Reading substitutions in an antibody Fv against an NH2-acetyltransferase

The surface this Fv covers is a run of beta strands, a neighbouring helix and the loops around them, with hydrophobic side chains set among polar and charged ones. It belongs to an NH2-acetyltransferase from the Terrabacteria group, and the sequence may be just one domain of that protein. All structures and binding outcomes here are computed predictions, not measurements.

Target sequence: MTQDAQVINNEAKNRYEIRLNGQVVGRADYQLEGDTLIFTHTEVEEGHEGQGLGSELVGVALDDARTQGLQVVPACPFVAAFIREHPEYADLVPQEGEGGF

Starting Fv: VH: QVQLVESGGGVVRPGRSLRLSCAASGFTFRFYQMNWVRQAPGKGLEWVAYIEAGGGEKYYRDSVKGRFTISRDDSKNTLYLQMNSLRTEDTAVYYCAREGWVVEGPDGPWEGDPVWGLGTTVTVSS VL: DIVMTQSPLSLSVTPGEPASISCRSSQSVQDYDGISVLDWYLQKPGHSPQLLIYLASDRASGVPDRFSGSGSGTEYTLKISRVEAEDVGVYYCMQTHHDRYTFGQGTKLEIK

The two are predicted to dock like this:
């Protein structure tokens, strides 16, 4: 069933959406600041839990962020936990570094 | 060093207003979800309000909704709580709290543990 | 709102002995792929709360391994394998799964 899911970036609403048959069934909200996506909330609609839709949504979003050359701040618990379980995405997270001095 | 410092507490009569501030330093403030949490004398912790990183969604406990407004100014690294129509049951120590998250990366840790301020005291009495 | 119910509300423990605190939620605090969004805090006397455990089972930075968390769904447990004098204070569970966060009532831990 997850094979029928589509993930899109709805830039007008500042969120990635996962859709089944054209219906939004989950979202990952963000704030885009410069080259940094700050993920603030992730949600899968009641009745669609436990199908891996949240993991698919976030995985595609992080792949898209990499393709766009963006950094990712996992400000919501789901994205943070996802990155911990999928350390190949850890390099997207900004580091404490030289701050322009 | 990561630091949160609350101010603006005081003693006021019921029906009056106060504005609490929380000055943040030592971290990139705009990256973090922020909360206000309160503790009445001798009582447990009670969540009050939440604001998303970047000033997006805001949520309130039912007993303060419509009276309190959480806001942030990311250019000043400051979180605010505007408290209107104060009641005696709002008497508490108010804590500013940064939400946390932890990610370990190959280039070093990104540390996002929750951080709490020391609190500011609000007393609402006749 | 999700109601978080802690048990016991008060606990007296002989130093070196184990302690166990439970937290029950009125609804699941697991997210869509089974991640438990449940934290444990310790408030020592005269201090602000400090994180012990996040995501039900992960220890925060600097927390000794005698603290452990477990659970799923609506039932969670904090265990201290050997209580020390510095562990005195009030323990809170907190859910951040829903947009209106809630704490348990607190469990006061004292040394016998």
């Amino acid at each position: 069933m997850t094979q029928d899911a589509q993930v899109i970036n709805n830039e007008a609403k500042n969120r990635y959406e996962i859709r089944l048959n054209g219906q939004v069934v989950g979202r990952a909200d963000y704030q885009l600041e410069g080259d940094t996506l700050i993920f603030t909330h992730t949600e899968v609609e009641e009745g669609h839990e436990g199908q891996g839709l949240g993991s698919e949504l976030v995985g595609v979003a992080l792949d898209d962020a990499r393709t766009q050359g963006l950094q990712v701040v996992p400000a919501c618990p789901f994205v943070a936990a996802f990155i911990r379980e999928h350390p190949e995405y850890a390099d997207l997270v900004p580091q404490e570094g030289e701050g322009g001095f | 060093q990561v630091q949160l410092v609350e101010s603006g507490g005081g003693v006021v009569r019921p029906g009056r207003s106060l504005r609490l501030s929380c000055a943040a330093s030592g971290f990139t403030f705009r990256f973090y979800q922020m909360n206000w949490v309160r503790q009445a004398p001798g009582k447990g912790l009670e969540w009050v309000a939440y604001i998303e990183a970047g000033g997006g969604e805001k949520y309130y406990r039912d007993s303060v909704k419509g009276r309190f407004t959480i806001s942030r100014d990311d250019s000043k690294n400051t979180l605010y709580l505007q408290m209107n129509s104060l009641r005696t049951e709002d008497t508490a120590v108010y804590y500013c709290a940064r939400e946390g998250w932890v990610v370990e990366g190959p280039d070093g840790p990104w540390e996002g543990d929750p951080v709490w301020g020391l609190g500011t005291t609000v007393t609402v009495s006749s | 709102d999700i109601v978080m119910t802690q048990s016991p509300l008060s606990l007296s423990v002989t130093p070196g002995e184990p302690a166990s605190i439970s937290c029950r939620s009125s609804q699941s605090v697991q997210d869509y792929d089974g991640i438990s969004v449940l934290d444990w805090y310790l408030q020592k006397p005269g201090h602000s709360p400090q994180l012990l455990i996040y995501l039900a089972s992960d220890r925060a930075s600097g927390v000794p391994d005698r603290f452990s968390g477990s659970g799923s769904g609506t039932e969670y447990t904090l265990k201290i394998s050997r209580v020390e004098a510095e562990d005195v204070g009030v323990y809170y569970c907190m859910q951040t799964h829903h947009d209106r966060y809630t704490f348990g009532q607190g469990t006061k831990l004292e040394i016998k």

HC and LC mark the binder's heavy and light chains, and residues with neither label are the target's. Numbering is sequential along each chain and follows no antibody scheme. Each round modifies the best design so far, the incumbent, and is compared with it.

In round 1, LC D31T has essentially no effect on predicted binding. The aspartate, in CDR-L1, rests against target F78, while threonine finds no steady partner. That contact seems to be worth little, and the starting design remains the incumbent.

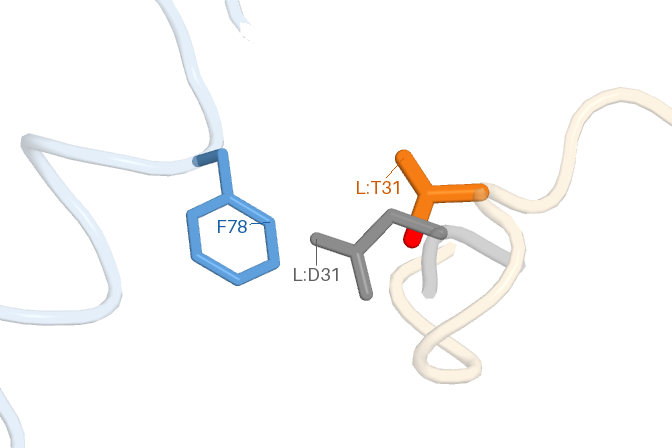
LC D31T beside target F78, with the old side chain gray, the new one orange and target residues blue. These views use one predicted model apiece and draw its polar contacts as dashes; the description keeps to bonds found in a majority of the models.

Round 2 tries LC Y32F, and predicted affinity improves over the incumbent. Both rings lie against target T42, E43, V44 and E49, with a backbone hydrogen bond to G50, but phenylalanine also reaches G54 and F78. Dropping the hydroxyl probably lets the ring settle closer to these nonpolar neighbours. The substitution is kept.

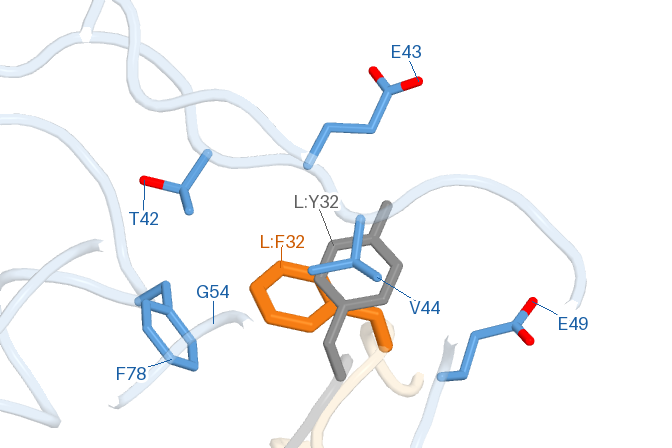
LC Y32F with target T42, E43, V44, E49, G54 and F78.

After HC E52D in round 3, the binder is predicted to hold the target far more loosely than the incumbent does. The CDR-H2 glutamate leans on target T40, whereas the variant cannot be placed on the target with confidence. Aspartate has the same charge and one less methylene, so reach may matter, though there is no reliable structure to confirm it. Glutamate stays.

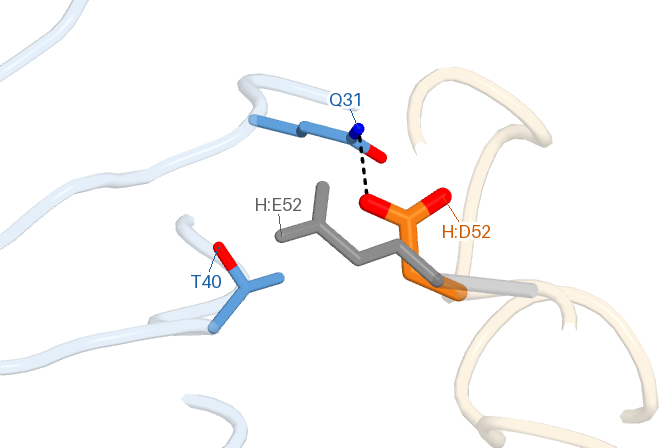
HC E52D near target Q31 and T40.

With HC F31Y in round 4, computed affinity is higher. Either ring at this CDR-H1 position covers target T36, I38, V73 and P94, and elsewhere LC V37 loses touch with P77. A hydroxyl could suit a partly exposed edge of the patch, but the contacts do not explain the gain. Tyrosine carries forward.

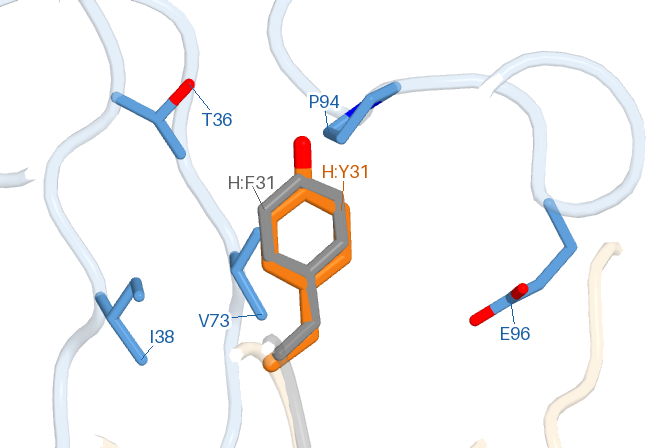
HC F31Y with target T36, I38, V73, P94 and E96.

Judged against the incumbent, HC G56E in round 5 gives diminished predicted binding. The CDR-H2 glycine only grazes target Q31, and glutamate makes no lasting contact. HC E52 gains a hydrogen bond to H41 and LC D31 meets F78, but HC Q33 loses its hydrogen bond and packing with T40, and HC Y31 leaves P94. The cost may come from this rearrangement of the neighbours. The substitution is dropped.

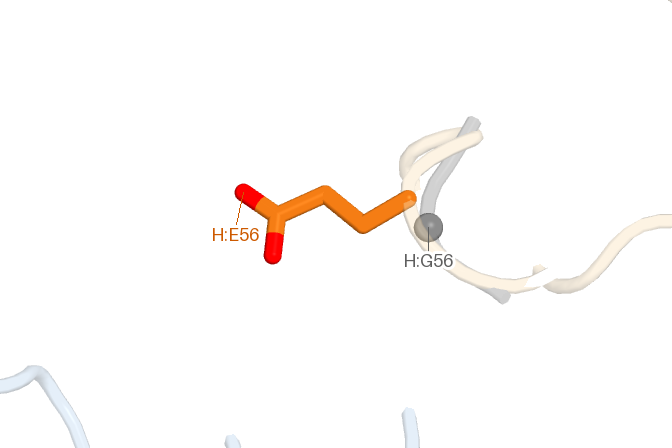
HC G56E, with the old binder laid onto the new pose and no target residue close enough to draw.

Round 6 combines HC V102P, LC I35L and LC V37L, which in this model appear to leave the binder better at binding the target. LC I35 only brushes target A81, while its replacement sits against both P77 and A81, and LC L37 reaches P77 where valine has no steady contact. In CDR-H3, HC P102 stays on the fringe near R84. HC W101 moves from V73 to C76 and P77, and HC Q33 lets go of T40. Fuller hydrophobic cover of the helix is a plausible reason, though no one substitution can take the credit. All three are kept.

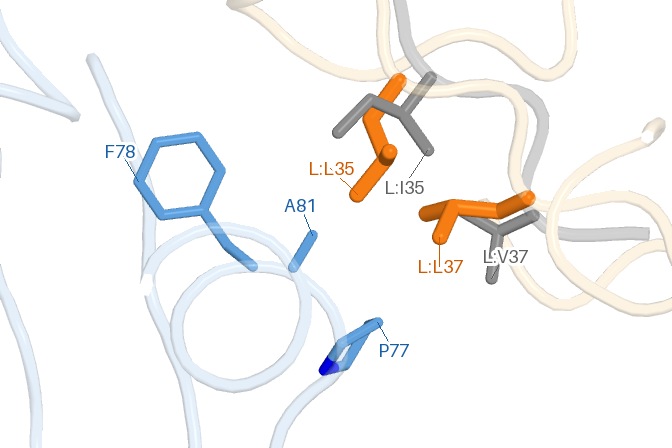
LC I35L and LC V37L with target P77, F78 and A81.

In round 7, HC W101I, HC W110R and LC L55E together greatly weaken predicted binding. In the incumbent, HC W101 lies on target C76 and P77, HC W110 spans V73, P74, V93 and E96 and hydrogen bonds to E96, and LC L55 in CDR-L2 skims P77 and R84. The variant has no trustworthy bound structure. Removing two large rings and adding charges near a mostly nonpolar patch is a likely cause, but the effects cannot be separated. None is retained.

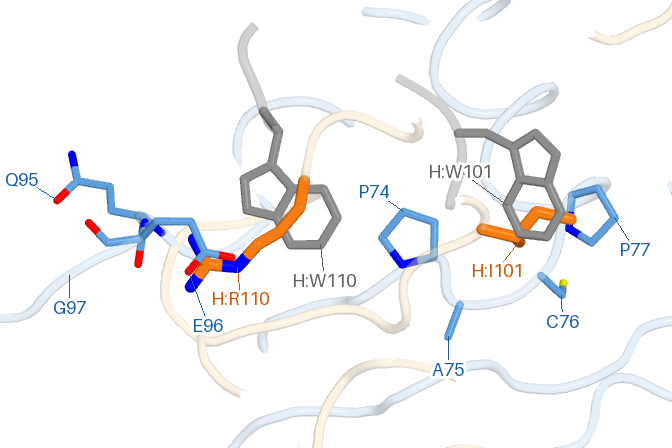
HC W110R and HC W101I, with the variant laid onto the earlier pose, near target P74, A75, C76, P77, Q95, E96 and G97.

Round 8 tries LC D33L, and predicted affinity falls far below the incumbent's. The aspartate sits against target F78, whereas leucine merely grazes S55. The effect spreads along CDR-L1, as LC F32 loses its backbone hydrogen bond to G50 and LC L35 comes off P77. A small polar residue may be what keeps this loop seated, even with an aromatic neighbour on the target. Aspartate stays.

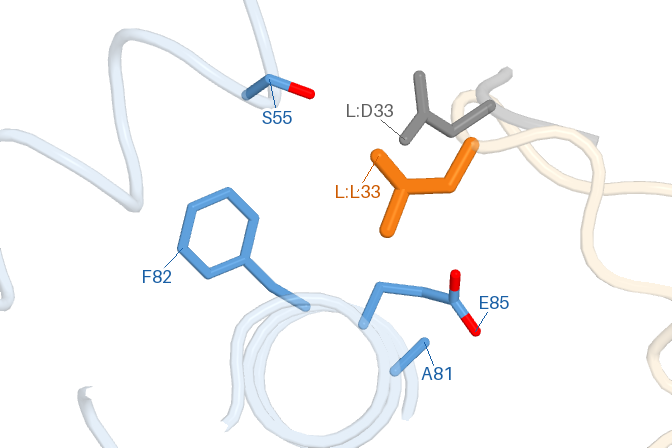
LC D33L, with the old binder laid onto the new pose, near target S55, A81, F82 and E85.

After LC D58Q in round 9, the modelled binder holds on much more loosely than the incumbent. The CDR-L2 aspartate forms a salt bridge with target R84, and neutral glutamine makes no stable contact. The binder also shifts, separating HC Y31 from P94 and HC W110 from E96. This suggests that the charge pair helps orient the whole Fv, and the substitution is discarded.

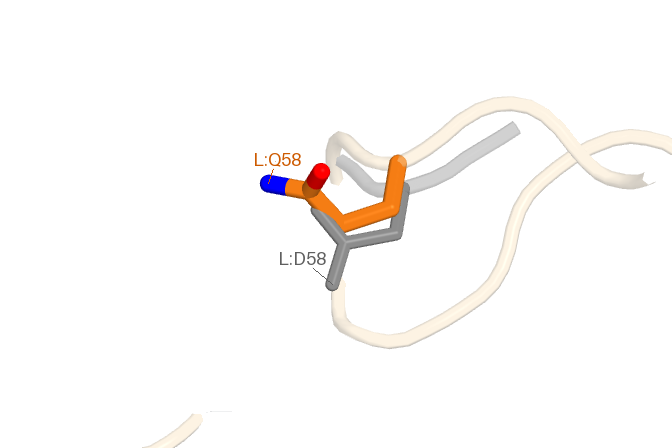
LC D58Q, with the old binder laid onto the new pose and no target residue near enough to show.

With HC F27I, LC D33N and LC L55F in round 10, expected affinity is about the same. HC I27 in CDR-H1 skims target E96 as phenylalanine does, LC N33 keeps the contact with F78, and LC F55 settles onto P77 and A81, where leucine only brushes the helix. HC Q33 regains its hydrogen bond to T40 and meets A75, and HC W101 reaches A80, but HC R30 loses its salt bridge with E33. Gains and losses may cancel. Asparagine, close to aspartate in shape, seems tolerable at least in this company. The incumbent is unchanged.

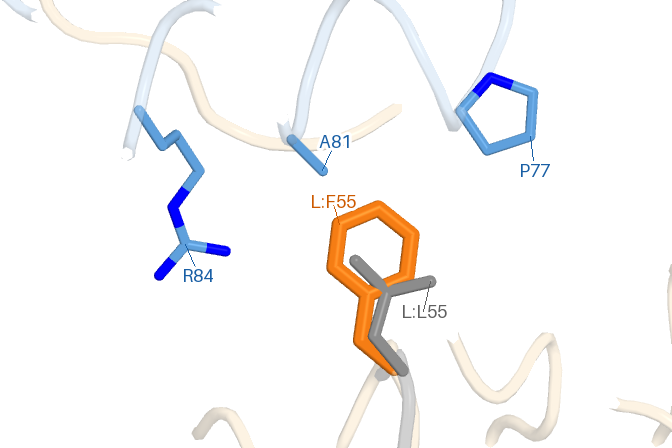
LC L55F with target P77, A81 and R84.

Set against the incumbent, HC Y31F with LC F32W in round 11 confers diminished predicted binding. HC F31 keeps the tyrosine's contacts and adds target E96. LC W32 gains G54 and a hydrogen bond to the backbone of T42, but gives up E49 and the backbone bond to G50. Since the HC substitution undoes the gain of round 4, the loss cannot be pinned on tryptophan. Neither is kept.

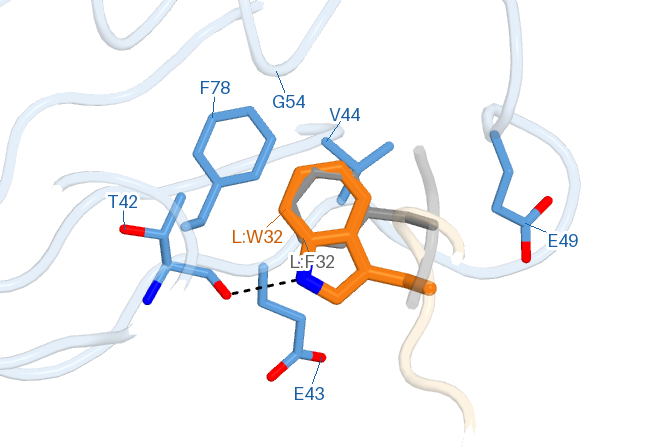
LC F32W with target T42, E43, V44, E49, G54 and F78.

In the model, round 12's HC Y31I appears to leave the binder far worse at binding the target. Isoleucine holds on to target I38 and V73 and picks up F101, but loses T36 and P94. HC W110 also leaves P74, while the HC A53 backbone gains a hydrogen bond to Q31. A short branched side chain probably cannot span this patch as a flat ring does. Tyrosine stays.

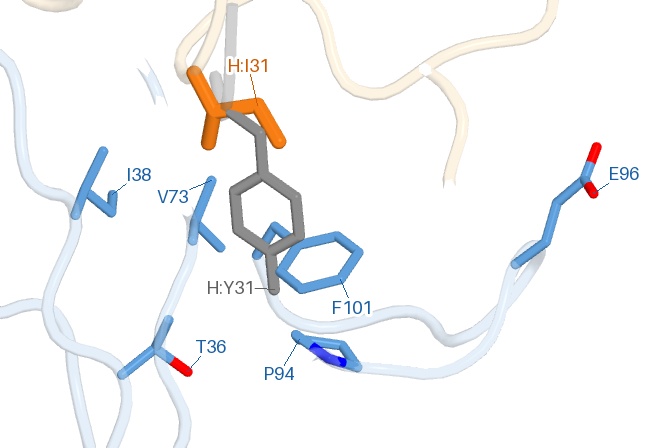
HC Y31I with target T36, I38, V73, P94, E96 and F101.

In round 13, HC F27R with HC E104W improves predicted binding. HC R27 has no steady partner, giving up the phenylalanine's faint contact with target E96. In CDR-H3, HC E104 hardly reaches A90 and V93, whereas tryptophan lies against V93 and Q95. HC Q33 recovers its hydrogen bond to T40 and touches A75, HC W101 returns from C76 and P77 to V73, and HC W110 leaves P74. A broad ring plausibly suits V93 better than a carboxylate does, although neither substitution is tested alone. Both carry forward.

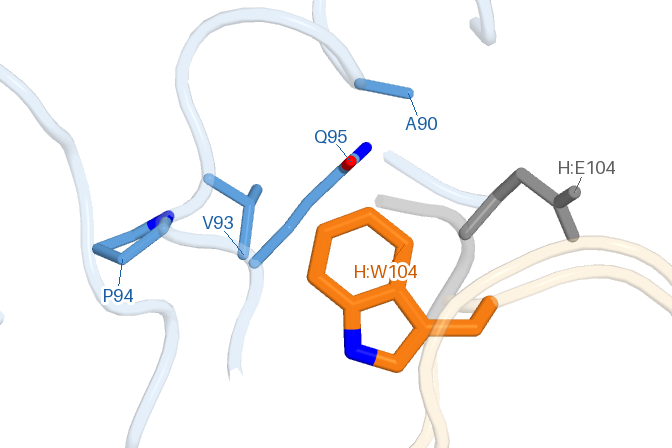
HC E104W with target A90, V93, P94 and Q95.

Round 14 pairs HC G54D with LC F32W, and computed affinity drops sharply versus the incumbent. The CDR-H2 aspartate presses on target Q31, which glycine only skims. LC W32 again trades E49 and the G50 bond for G54 and a bond to the T42 backbone. The binder shifts: new contacts include a hydrogen bond from HC T28 to E96, but HC Y31 loses P94, HC E52 loses T40 and HC W101 loses V73. Added bulk at either site could be displacing it. Both are dropped.

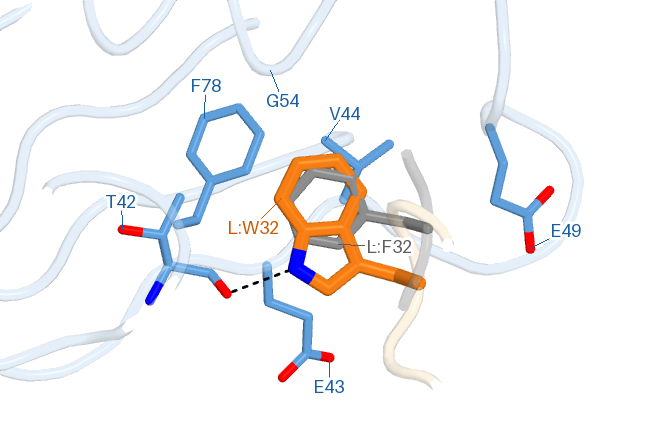
LC F32W among target T42, E43, V44, E49, G54 and F78.

After LC F32N in round 15, the binder is expected to grip more loosely than the incumbent. Asparagine touches target V44 and E49 and hydrogen bonds to the V44 backbone, but lacks the ring's contacts with T42, E43 and F78 and the backbone bond to G50. Nearby, LC D33 meets V44 and LC L35 slides from A81 to P77 and F78. The new polar bond apparently cannot repay what is lost, and phenylalanine stays.

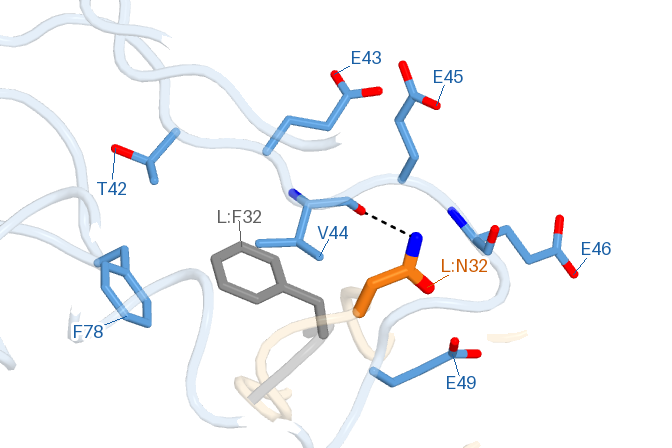
LC F32N with target T42, E43, V44, E45, E46, E49 and F78.

With HC Y31V, HC Q33T and HC V103W in round 16, predicted affinity is much lower. HC V31 swaps target P94 for F101, echoing isoleucine in round 12. HC T33 loses the glutamine's contact with A75 and its hydrogen bond to the T40 backbone. HC V103 nestles among P74, A80, I83 and V93, while tryptophan only brushes P74 and R84, perhaps because it is too large to fit. The binder shifts, and HC E52 and HC W101 come off T40 and V93 respectively. Any of the three could contribute, and none is kept.

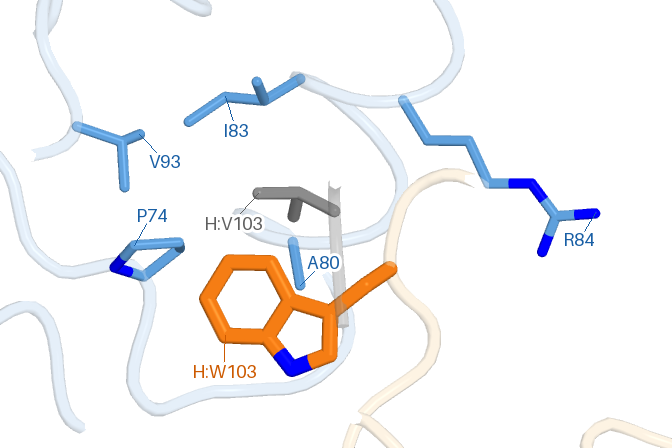
HC V103W with target P74, A80, I83, R84 and V93.

The best design overall is the incumbent from round 13, which is predicted to bind far better than the start and has a confidently modelled interface. It carries HC F27R, HC F31Y, HC V102P and HC E104W, along with LC Y32F, LC I35L and LC V37L.

Final Fv: VH: QVQLVESGGGVVRPGRSLRLSCAASGRTFRYYQMNWVRQAPGKGLEWVAYIEAGGGEKYYRDSVKGRFTISRDDSKNTLYLQMNSLRTEDTAVYYCAREGWPVWGPDGPWEGDPVWGLGTTVTVSS VL: DIVMTQSPLSLSVTPGEPASISCRSSQSVQDFDGLSLLDWYLQKPGHSPQLLIYLASDRASGVPDRFSGSGSGTEYTLKISRVEAEDVGVYYCMQTHHDRYTFGQGTKLEIK

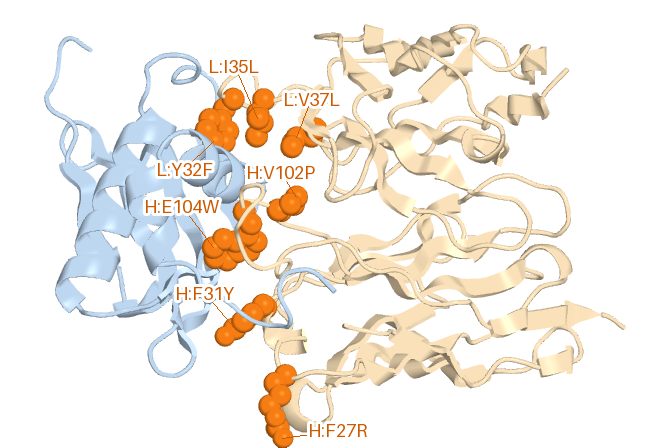
The whole final complex, with the target pale blue, the binder pale orange and side chains that differ from the start as orange spheres.

For this target, the predictions most clearly favor two aromatic anchors. One is phenylalanine at LC 32, lying between target T42, V44 and F78 with its backbone bonded to G50. The other is tyrosine at HC 31, across I38, V73 and P94. On the less direct evidence of grouped substitutions, they also favor leucines at LC 35 and LC 37 against the helix, and a hydrophobic CDR-H3 around P74 and V93, with tryptophans at HC 101 and HC 104 and a compact valine at HC 103. HC W110 is retained too, though it is not among the final design's main contacts.

Among polar residues, the predictions favor glutamate at HC 52 beside target T40, perhaps glutamine at HC 33, and aspartate or possibly asparagine at LC 33. They prefer aspartate to glutamine at LC 58, although in the final model R84 hydrogen bonds to LC Y54 and the earlier salt bridge is not evident. They weigh against replacing either anchor ring with a smaller side chain, shortening HC E52, neutralizing LC D58, putting leucine at LC 33, and introducing acidic residues at HC G56 or, less certainly, HC G54.